Researcher: The target, an NAD(P)-dependent iron-only hydrogenase iron-sulfur protein from Proteinivoraceae, offers leucine-rich helices interspersed with charged side chains. How does a nanobody cover the greasy surface while satisfying the charges?

The target sequence is: MKSLKELRELKEKALENLKLRNAPEGAKVRIHVGMGTCGIASGARDVFLGILEEINKKNLEGVSLIQVGCLGNCYEEPIVKVIYPDKEPEVYTKVNVEKGKEIVKNLKL

The starting nanobody is: QVQLVESGGGLAQAGGSLRLSCAASGRISVAYLMAWFRQPPGKEREFVAAGLADFRILYYADSVKGRFTISRDNAKNTVYLQMNSLKPEDTAVYYCAALSLYLSRSRGGRDYWGQGTQVTVSS

A model of the two together, with the target as the first chain:
Amino acid sequence: MKSLKELRELKEKALENLKLRNAPEGAKVRIHVGMGTCGIASGARDVFLGILEEINKKNLEGVSLIQVGCLGNCYEEPIVKVIYPDKEPEVYTKVNVEKGKEIVKNLKL
Amino acid sequence: QVQLVESGGGLAQAGGSLRLSCAASGRISVAYLMAWFRQPPGKEREFVAAGLADFRILYYADSVKGRFTISRDNAKNTVYLQMNSLKPEDTAVYYCAALSLYLSRSRGGRDYWGQGTQVTVSS
Repeated sequence: MKSLKELRELKEKALENLKLRNAPEGAKVRIHVGMGTCGIASGARDVFLGILEEINKKNLEGVSLIQVGCLGNCYEEPIVKVIYPDKEPEVYTKVNVEKGKEIVKNLKL
Repeated sequence: QVQLVESGGGLAQAGGSLRLSCAASGRISVAYLMAWFRQPPGKEREFVAAGLADFRILYYADSVKGRFTISRDNAKNTVYLQMNSLKPEDTAVYYCAALSLYLSRSRGGRDYWGQGTQVTVSS
């Protein structure tokens, strides 16, 4: 029987081989996309997928991308937050797919 | 909580085809890698195929490229593995998995694995 540890190791090996391993906990740059109900209605899913595609296309390292819950009020969504280790977070509002890809292009790694 | 249930396994002849299904009982975030793994007799579980970003990005093990196709039906919350040109070495228990790409502990990186479905390919 496979233990949780063994299954976790299998996952990590697969992600490494697929070059999908985001930086581990403590990545230099973290991107949060708000996926609350209002954000989804405003296209946050498409924004998340566009950012993910751009990270993968450019083979960026030291960047993590995660889906989070609501990040603010509905009138500002979709909201994307970029968190750097040594400076204040950058918050982008009313983000569309094109803007999301631009955020990735301009990341300060 | 999500449960993954595989189906569609069975006995096939070499050169034949099977289609596996993986039904999810709950919502799975777009940030999950939906994958198939297999465990051949006496061997370690190995990666077969995966889809990411609503299956706009697909991955295949070299041993199955051109023969297997991973797909999904969004309306049915179901992932498929179409297995063509089957070989005896494809004999294995096939597992569906939803593997989290979350790195933040607060959003939970919980992975989900199915119970597996047996595929046997005879010569």

Modeller: All structures and binding changes here are computed predictions, not observations. Numbering is sequential along each chain, rather than by an antibody scheme, and edits always name binder residues.

Researcher: The first round is L33→P/I57→F/D111→Q. L33 in CDR1 contacts target L20, I57 in CDR2 contacts target E53, and D111 in CDR3 salt-bridges target K11.

Modeller: The predicted effect is negative, with no reliable placement of the binder. Glutamine removes the bridging charge and proline constrains the backbone; either could contribute.

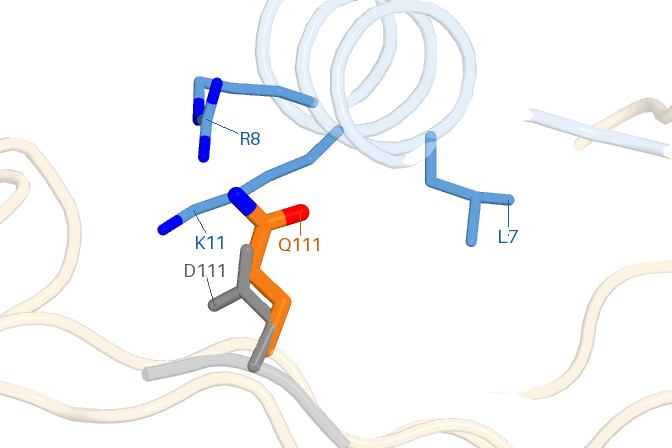
D111→Q near target L7, R8 and K11, with the old side chain gray, the new orange and target residues blue. Throughout, dashed lines are the polar contacts of just the one model drawn; a bond that most other predictions lack is treated as absent in the text.

Researcher: What about A53→P/Y102→V? A53 in CDR2 grazes target L49, while Y102 in CDR3 rests on target Q67.

Modeller: The modelled interaction gets weaker, and the binding mode is uncertain. Valine may lack tyrosine's reach, or proline may distort CDR2.

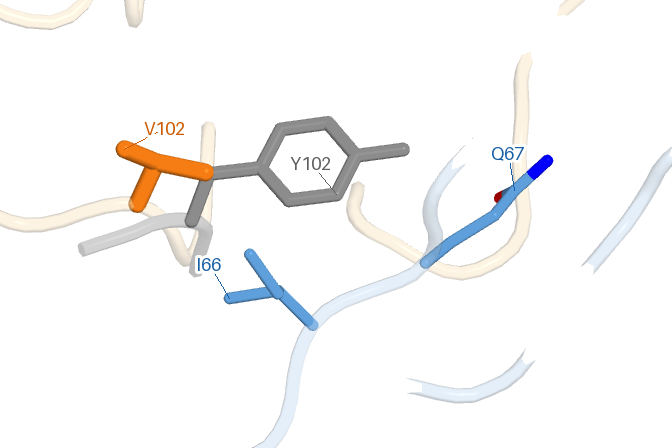
Y102→V beside target I66 and Q67.

Researcher: In S29→Q/Y59→A/R105→H, S29 hydrogen-bonds to target Q67, Y59 covers target L18 and L20, and R105 has no lasting partner.

Modeller: This is predicted to be deleterious, leaving no dependable pose. Stripping an aromatic ring from those leucines is one plausible cost.

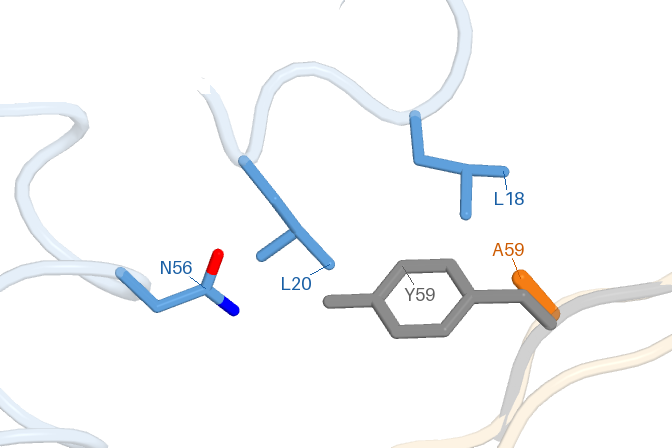
Y59→A with target L18, L20 and N56.

Researcher: And L99→S/Y102→L, in CDR3? L99 lies against target K11, and Y102 against target Q67.

Modeller: Predicted binding weakens, without a clear docking arrangement. Serine offers lysine's hydrocarbon stem little cover, and leucine lacks tyrosine's flat ring, so both are suspects.

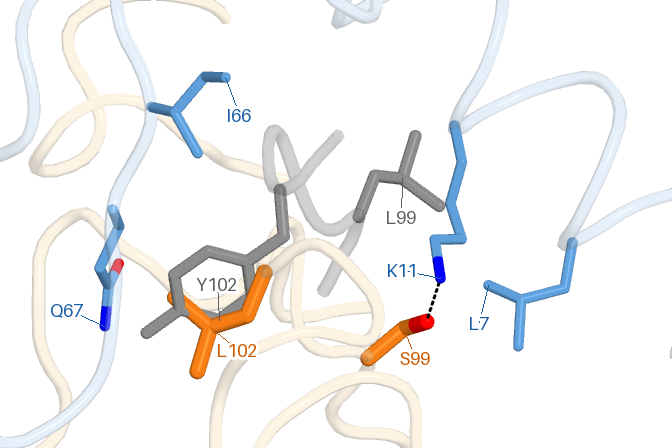
L99→S/Y102→L near target K11, I66 and Q67.

Researcher: Consider L33→K/L52→G/I57→V. Binder L33 touches target L20, binder L52 meets target L20 and L52, and I57 touches target E53.

Modeller: The effect is predicted to be negative, and the placement is unresolved. Adding charge and removing hydrocarbon probably suits this leucine patch poorly.

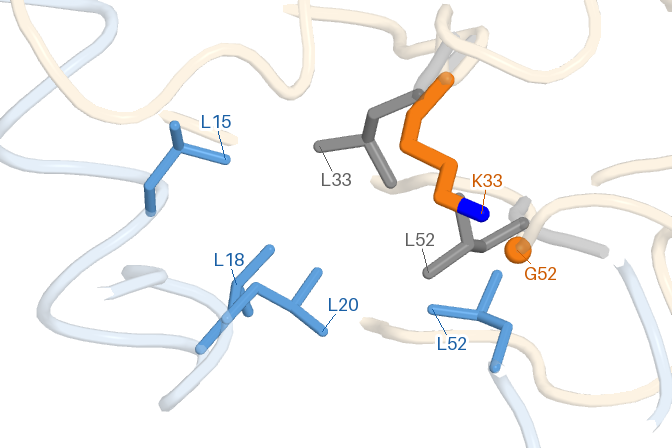
L33→K/L52→G among target L15, L18, L20 and L52.

Researcher: How about A53→E/L101→F/L103→S? L101 sits on target L15, while A53 and L103 only brush target L49 and I66, respectively.

Modeller: The modelled interaction weakens, with no trustworthy geometry. The glutamate might repel the target's own E53, or phenylalanine might fit badly.

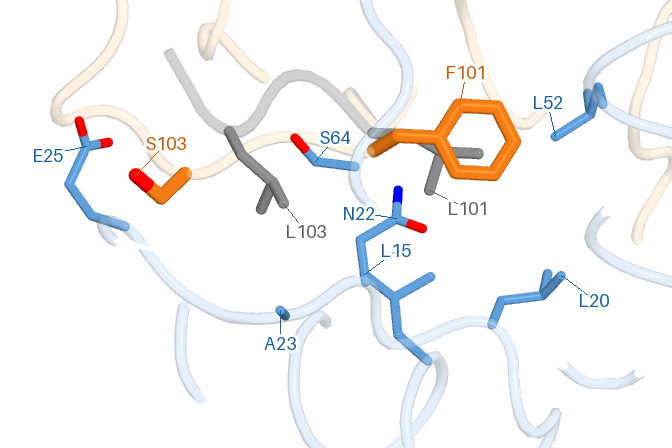
L101→F/L103→S near target L15, L20 and L52.

Researcher: S104→T/D111→T changes a serine with no stable contact and the aspartate paired with target K11.

Modeller: That is predicted to be deleterious, and no convincing complex emerges. Both neutral replacements for D111 accompany losses, suggesting its charge matters, though neither comes alone.

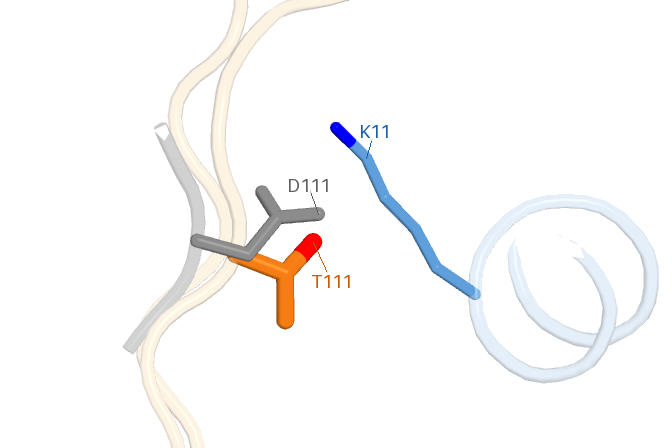
D111→T beside target K11.

Researcher: Take L52→I/L103→E. Binder L52 contacts target L20 and L52; L103 skims target I66.

Modeller: The modelled interaction gets stronger, making this the current lead. The pose shifts: I52 meets target L49 and L52, and E103 lightly touches target R8, R21 and I66 through V68. Binder I57 gains target L52, L101 gains target Q67, and Y102 hydrogen-bonds to the target's M35 backbone, although Y59 leaves target L20. Isoleucine's branching may suit the helix, and glutamate the nearby arginines, but their contributions are inseparable.

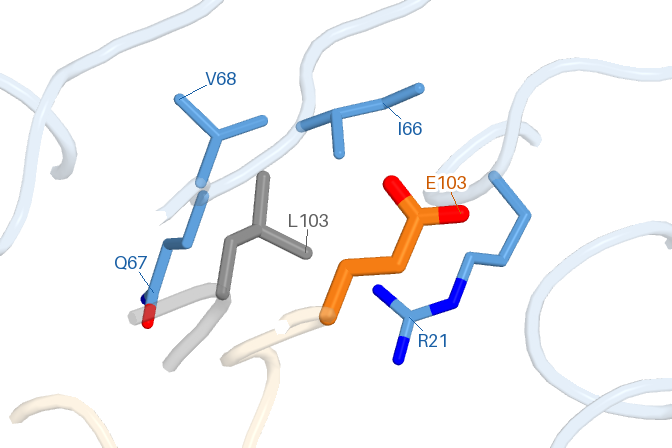
L103→E near target R21, I66, Q67 and V68.

Researcher: From that lead, what does I52→F/R56→K/I57→M do? I52 contacts target L49 and L52, R56 salt-bridges target E53, and I57 spans target L52, E53 and N56.

Modeller: The predicted effect is strongly negative, with no credible pose. Lysine keeps the charge, so altered side-chain shapes along this helix may be responsible.

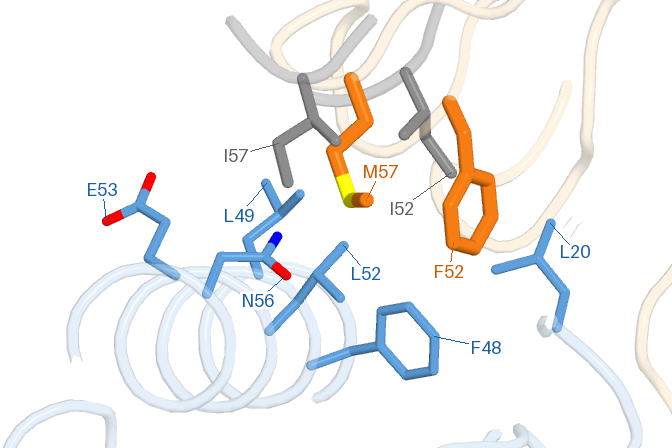
I52→F/I57→M facing target L49, L52, E53 and N56.

Researcher: With S29→E/A53→F, S29 now grazes target R45, and A53 is marginally touching target L49 and E53.

Modeller: Modelled binding gets much weaker, and the orientation is uncertain. Glutamate near arginine looks attractive, but phenylalanine may crowd the helix; the cause remains open.

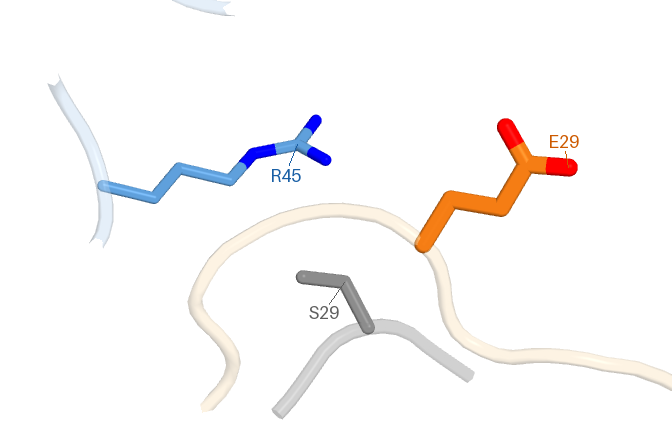
S29→E beside target R45.

Researcher: What of L101→G/R105→K? L101 nestles among target L15, L20, F48 and Q67, its backbone hydrogen-bonding to target R21. R105 sits near the like-charged target R8.

Modeller: It is predicted to be highly deleterious, with no settled placement. Glycine presumably leaves that hydrophobic hollow empty.

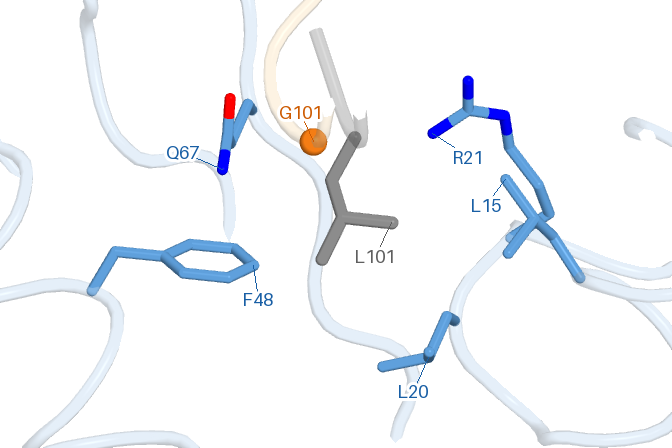
L101→G amid target L15, L20, R21, F48 and Q67.

Researcher: L101→G/E103→D pairs that same leucine edit with shortening E103, which loosely contacts the target's arginines and I66–V68 strand.

Modeller: Again the modelled interaction gets much weaker and lacks a reliable pose. The shared loss of leucine is the simplest explanation.

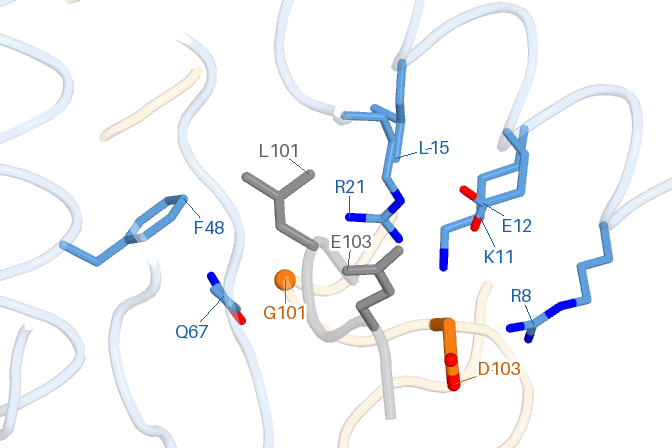
L101→G/E103→D near target R8, L15, R21, F48 and Q67.

Researcher: And L101→A/R107→S? This leaves a methyl in leucine's hollow and replaces an arginine that brushes target T37.

Modeller: The predicted effect is sharply negative, the docking undefined. Alanine is probably too small. With phenylalanine also in a weaker design, position 101 may need leucine's particular shape.

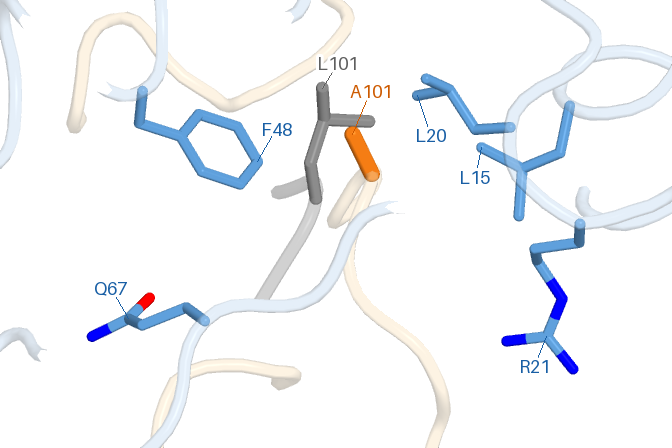
L101→A with target L15, L20, F48 and Q67.

Researcher: In A53→I/R56→I/Y102→P, A53 skims the target helix and R56 pairs with target E53. Y102 contacts target M35 and V68, hydrogen-bonding with M35 and Q67.

Modeller: This is predicted to be severely deleterious, giving no dependable structure. Isoleucine cannot form the salt bridge, and proline lacks both tyrosine's ring and a backbone NH, so several losses may combine.

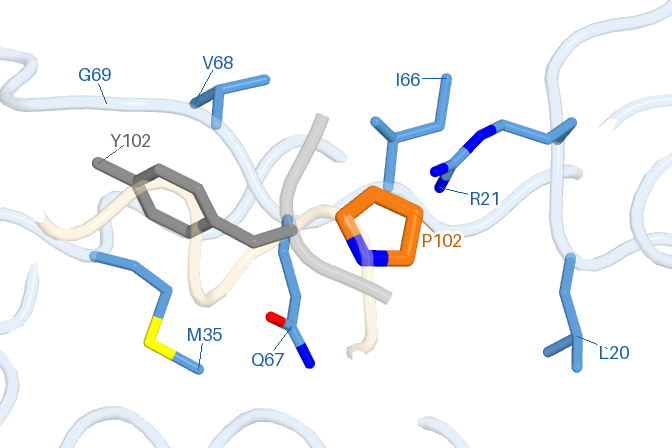
Y102→P near target M35, Q67, V68 and G69.

Researcher: G109→E/R110→K changes CDR3 residues that have no persistent target contact.

Modeller: The modelled interaction gets much stronger, and this becomes the current lead. E109 salt-bridges target R45, while K110 stays unengaged. Binder R107 gains target I40 but approaches the like-charged target R45, and Y102 loses its hydrogen bond to target M35. The new charge pair is the likeliest benefit, although it is not isolated.

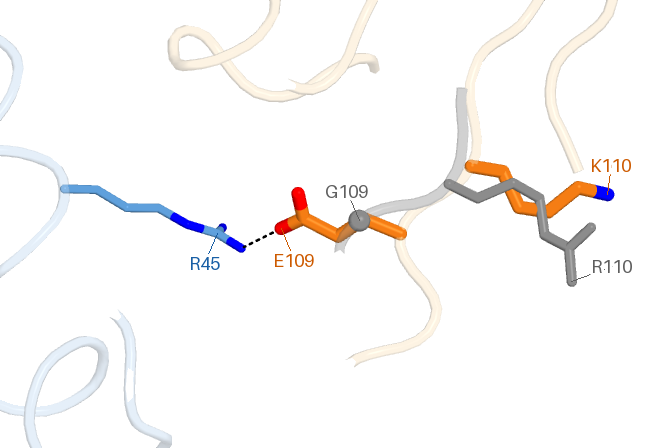
G109→E/R110→K with target R45.

Researcher: Then L58→T/R105→G? L58 in CDR2 has no steady partner; R105 lies against target R8, positive beside positive.

Modeller: The predicted effect is negative. Neither new residue engages the target. Binder S29 gains a hydrogen bond to target R45, and A53 and E103 pack more closely, but E44 loses its bridge to target K2, L101 loses target L20, and R107 loses target I40. Those losses may outweigh any relief of repulsion.

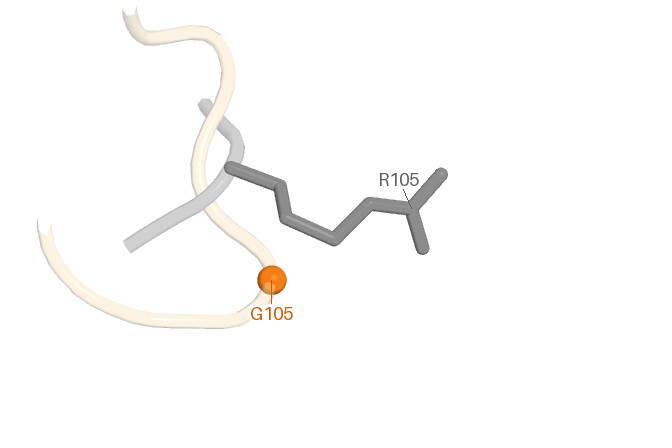
The R105→G edit, with no target residue close enough to draw.

Researcher: What about D54→N/L58→T/S106→G? None holds a stable contact in the current lead.

Modeller: It is predicted to be neutral, so the lead stays. The replacements remain unengaged. Binder R107 loses both its packing on target I40 and its unfavorable proximity to target R45, which may roughly cancel.

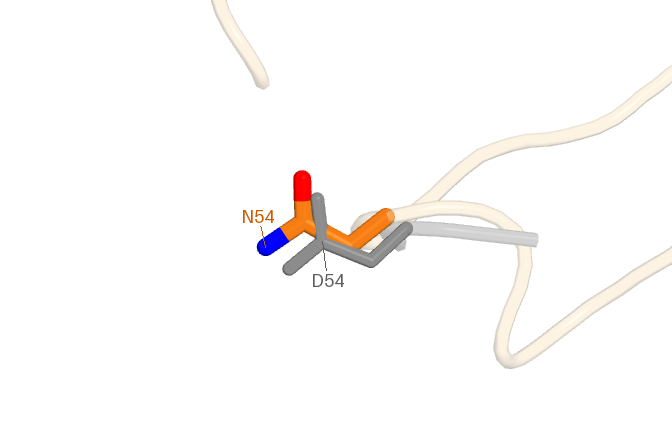
The D54→N edit, with no target residue nearby.

Researcher: And D54→N/L58→T, the same noncontacting pair with S106 retained?

Modeller: The modelled interaction gets weaker, and the pose differs. Neither replacement finds a partner, so contacts don't explain it. Comparison with the previous round suggests that glycine at 106 helps.

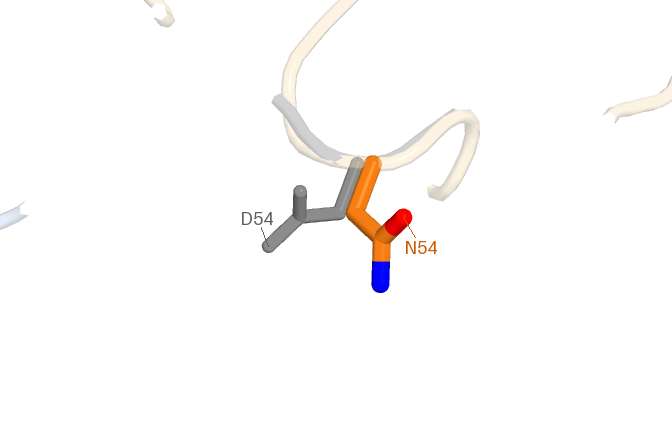
D54→N, shown without any neighboring target residue.

Researcher: How does L58→T/R105→G/S106→G fare? Of these, only R105 touches the target, at R8.

Modeller: It is predicted to be beneficial and becomes the current lead. The new residues make no steady contacts. In CDR1, S29 hydrogen-bonds to target R45 and V30 meets target L49, while L101 loses packing on target L20 and Q67, and E103 leaves target I66. S106→G alone separates this from the weaker L58→T/R105→G, so it helps in both backgrounds, perhaps by letting CDR3 bend more easily.

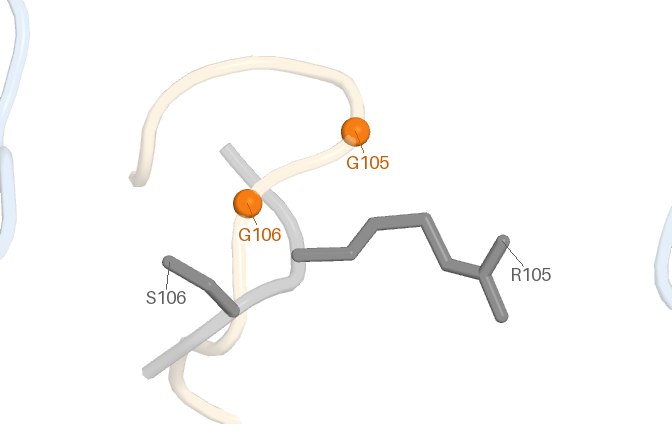
R105→G/S106→G, with no target residue within drawing range.

Researcher: Which design comes out best overall?

Modeller: That one, carrying L52→I/L58→T/L103→E/R105→G/S106→G/G109→E/R110→K. Its predicted binding is far stronger than the starting design's, and its interface is modelled with confidence.

Its sequence is: QVQLVESGGGLAQAGGSLRLSCAASGRISVAYLMAWFRQPPGKEREFVAAGIADFRITYYADSVKGRFTISRDNAKNTVYLQMNSLKPEDTAVYYCAALSLYESGGRGEKDYWGQGTQVTVSS

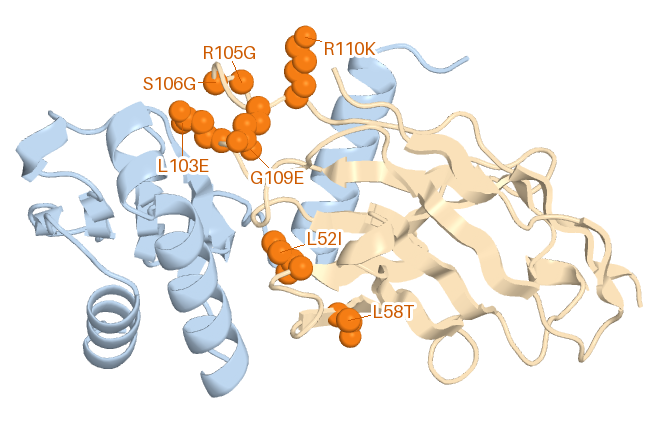
The final complex, target pale blue and binder pale orange, with side chains that differ from the start as orange spheres.

Researcher: So what does this target want from a binder?

Modeller: The predictions favor fitted hydrophobic side chains: binder L101 on target L15 and F48, I52 and I57 along the target's L49–N56 stretch, and L33 and Y59 by target L20. Framework F37, F47 and W113 cover target L7, L10, A14 and L18. Binder Y102 lays its ring against target M35 and Q67–G69, while the backbones of L101 and E103 hydrogen-bond with target Q67.

Around these, the predictions favor opposite charges: binder E109, D111, E44 and R56 pair with target R45, K11, K2 and E53, respectively. Glycine suits binder position 106. They disfavor shrinking L101, replacing Y102, neutralizing D111 or enlarging A53, though each warning rests on edits made in combination.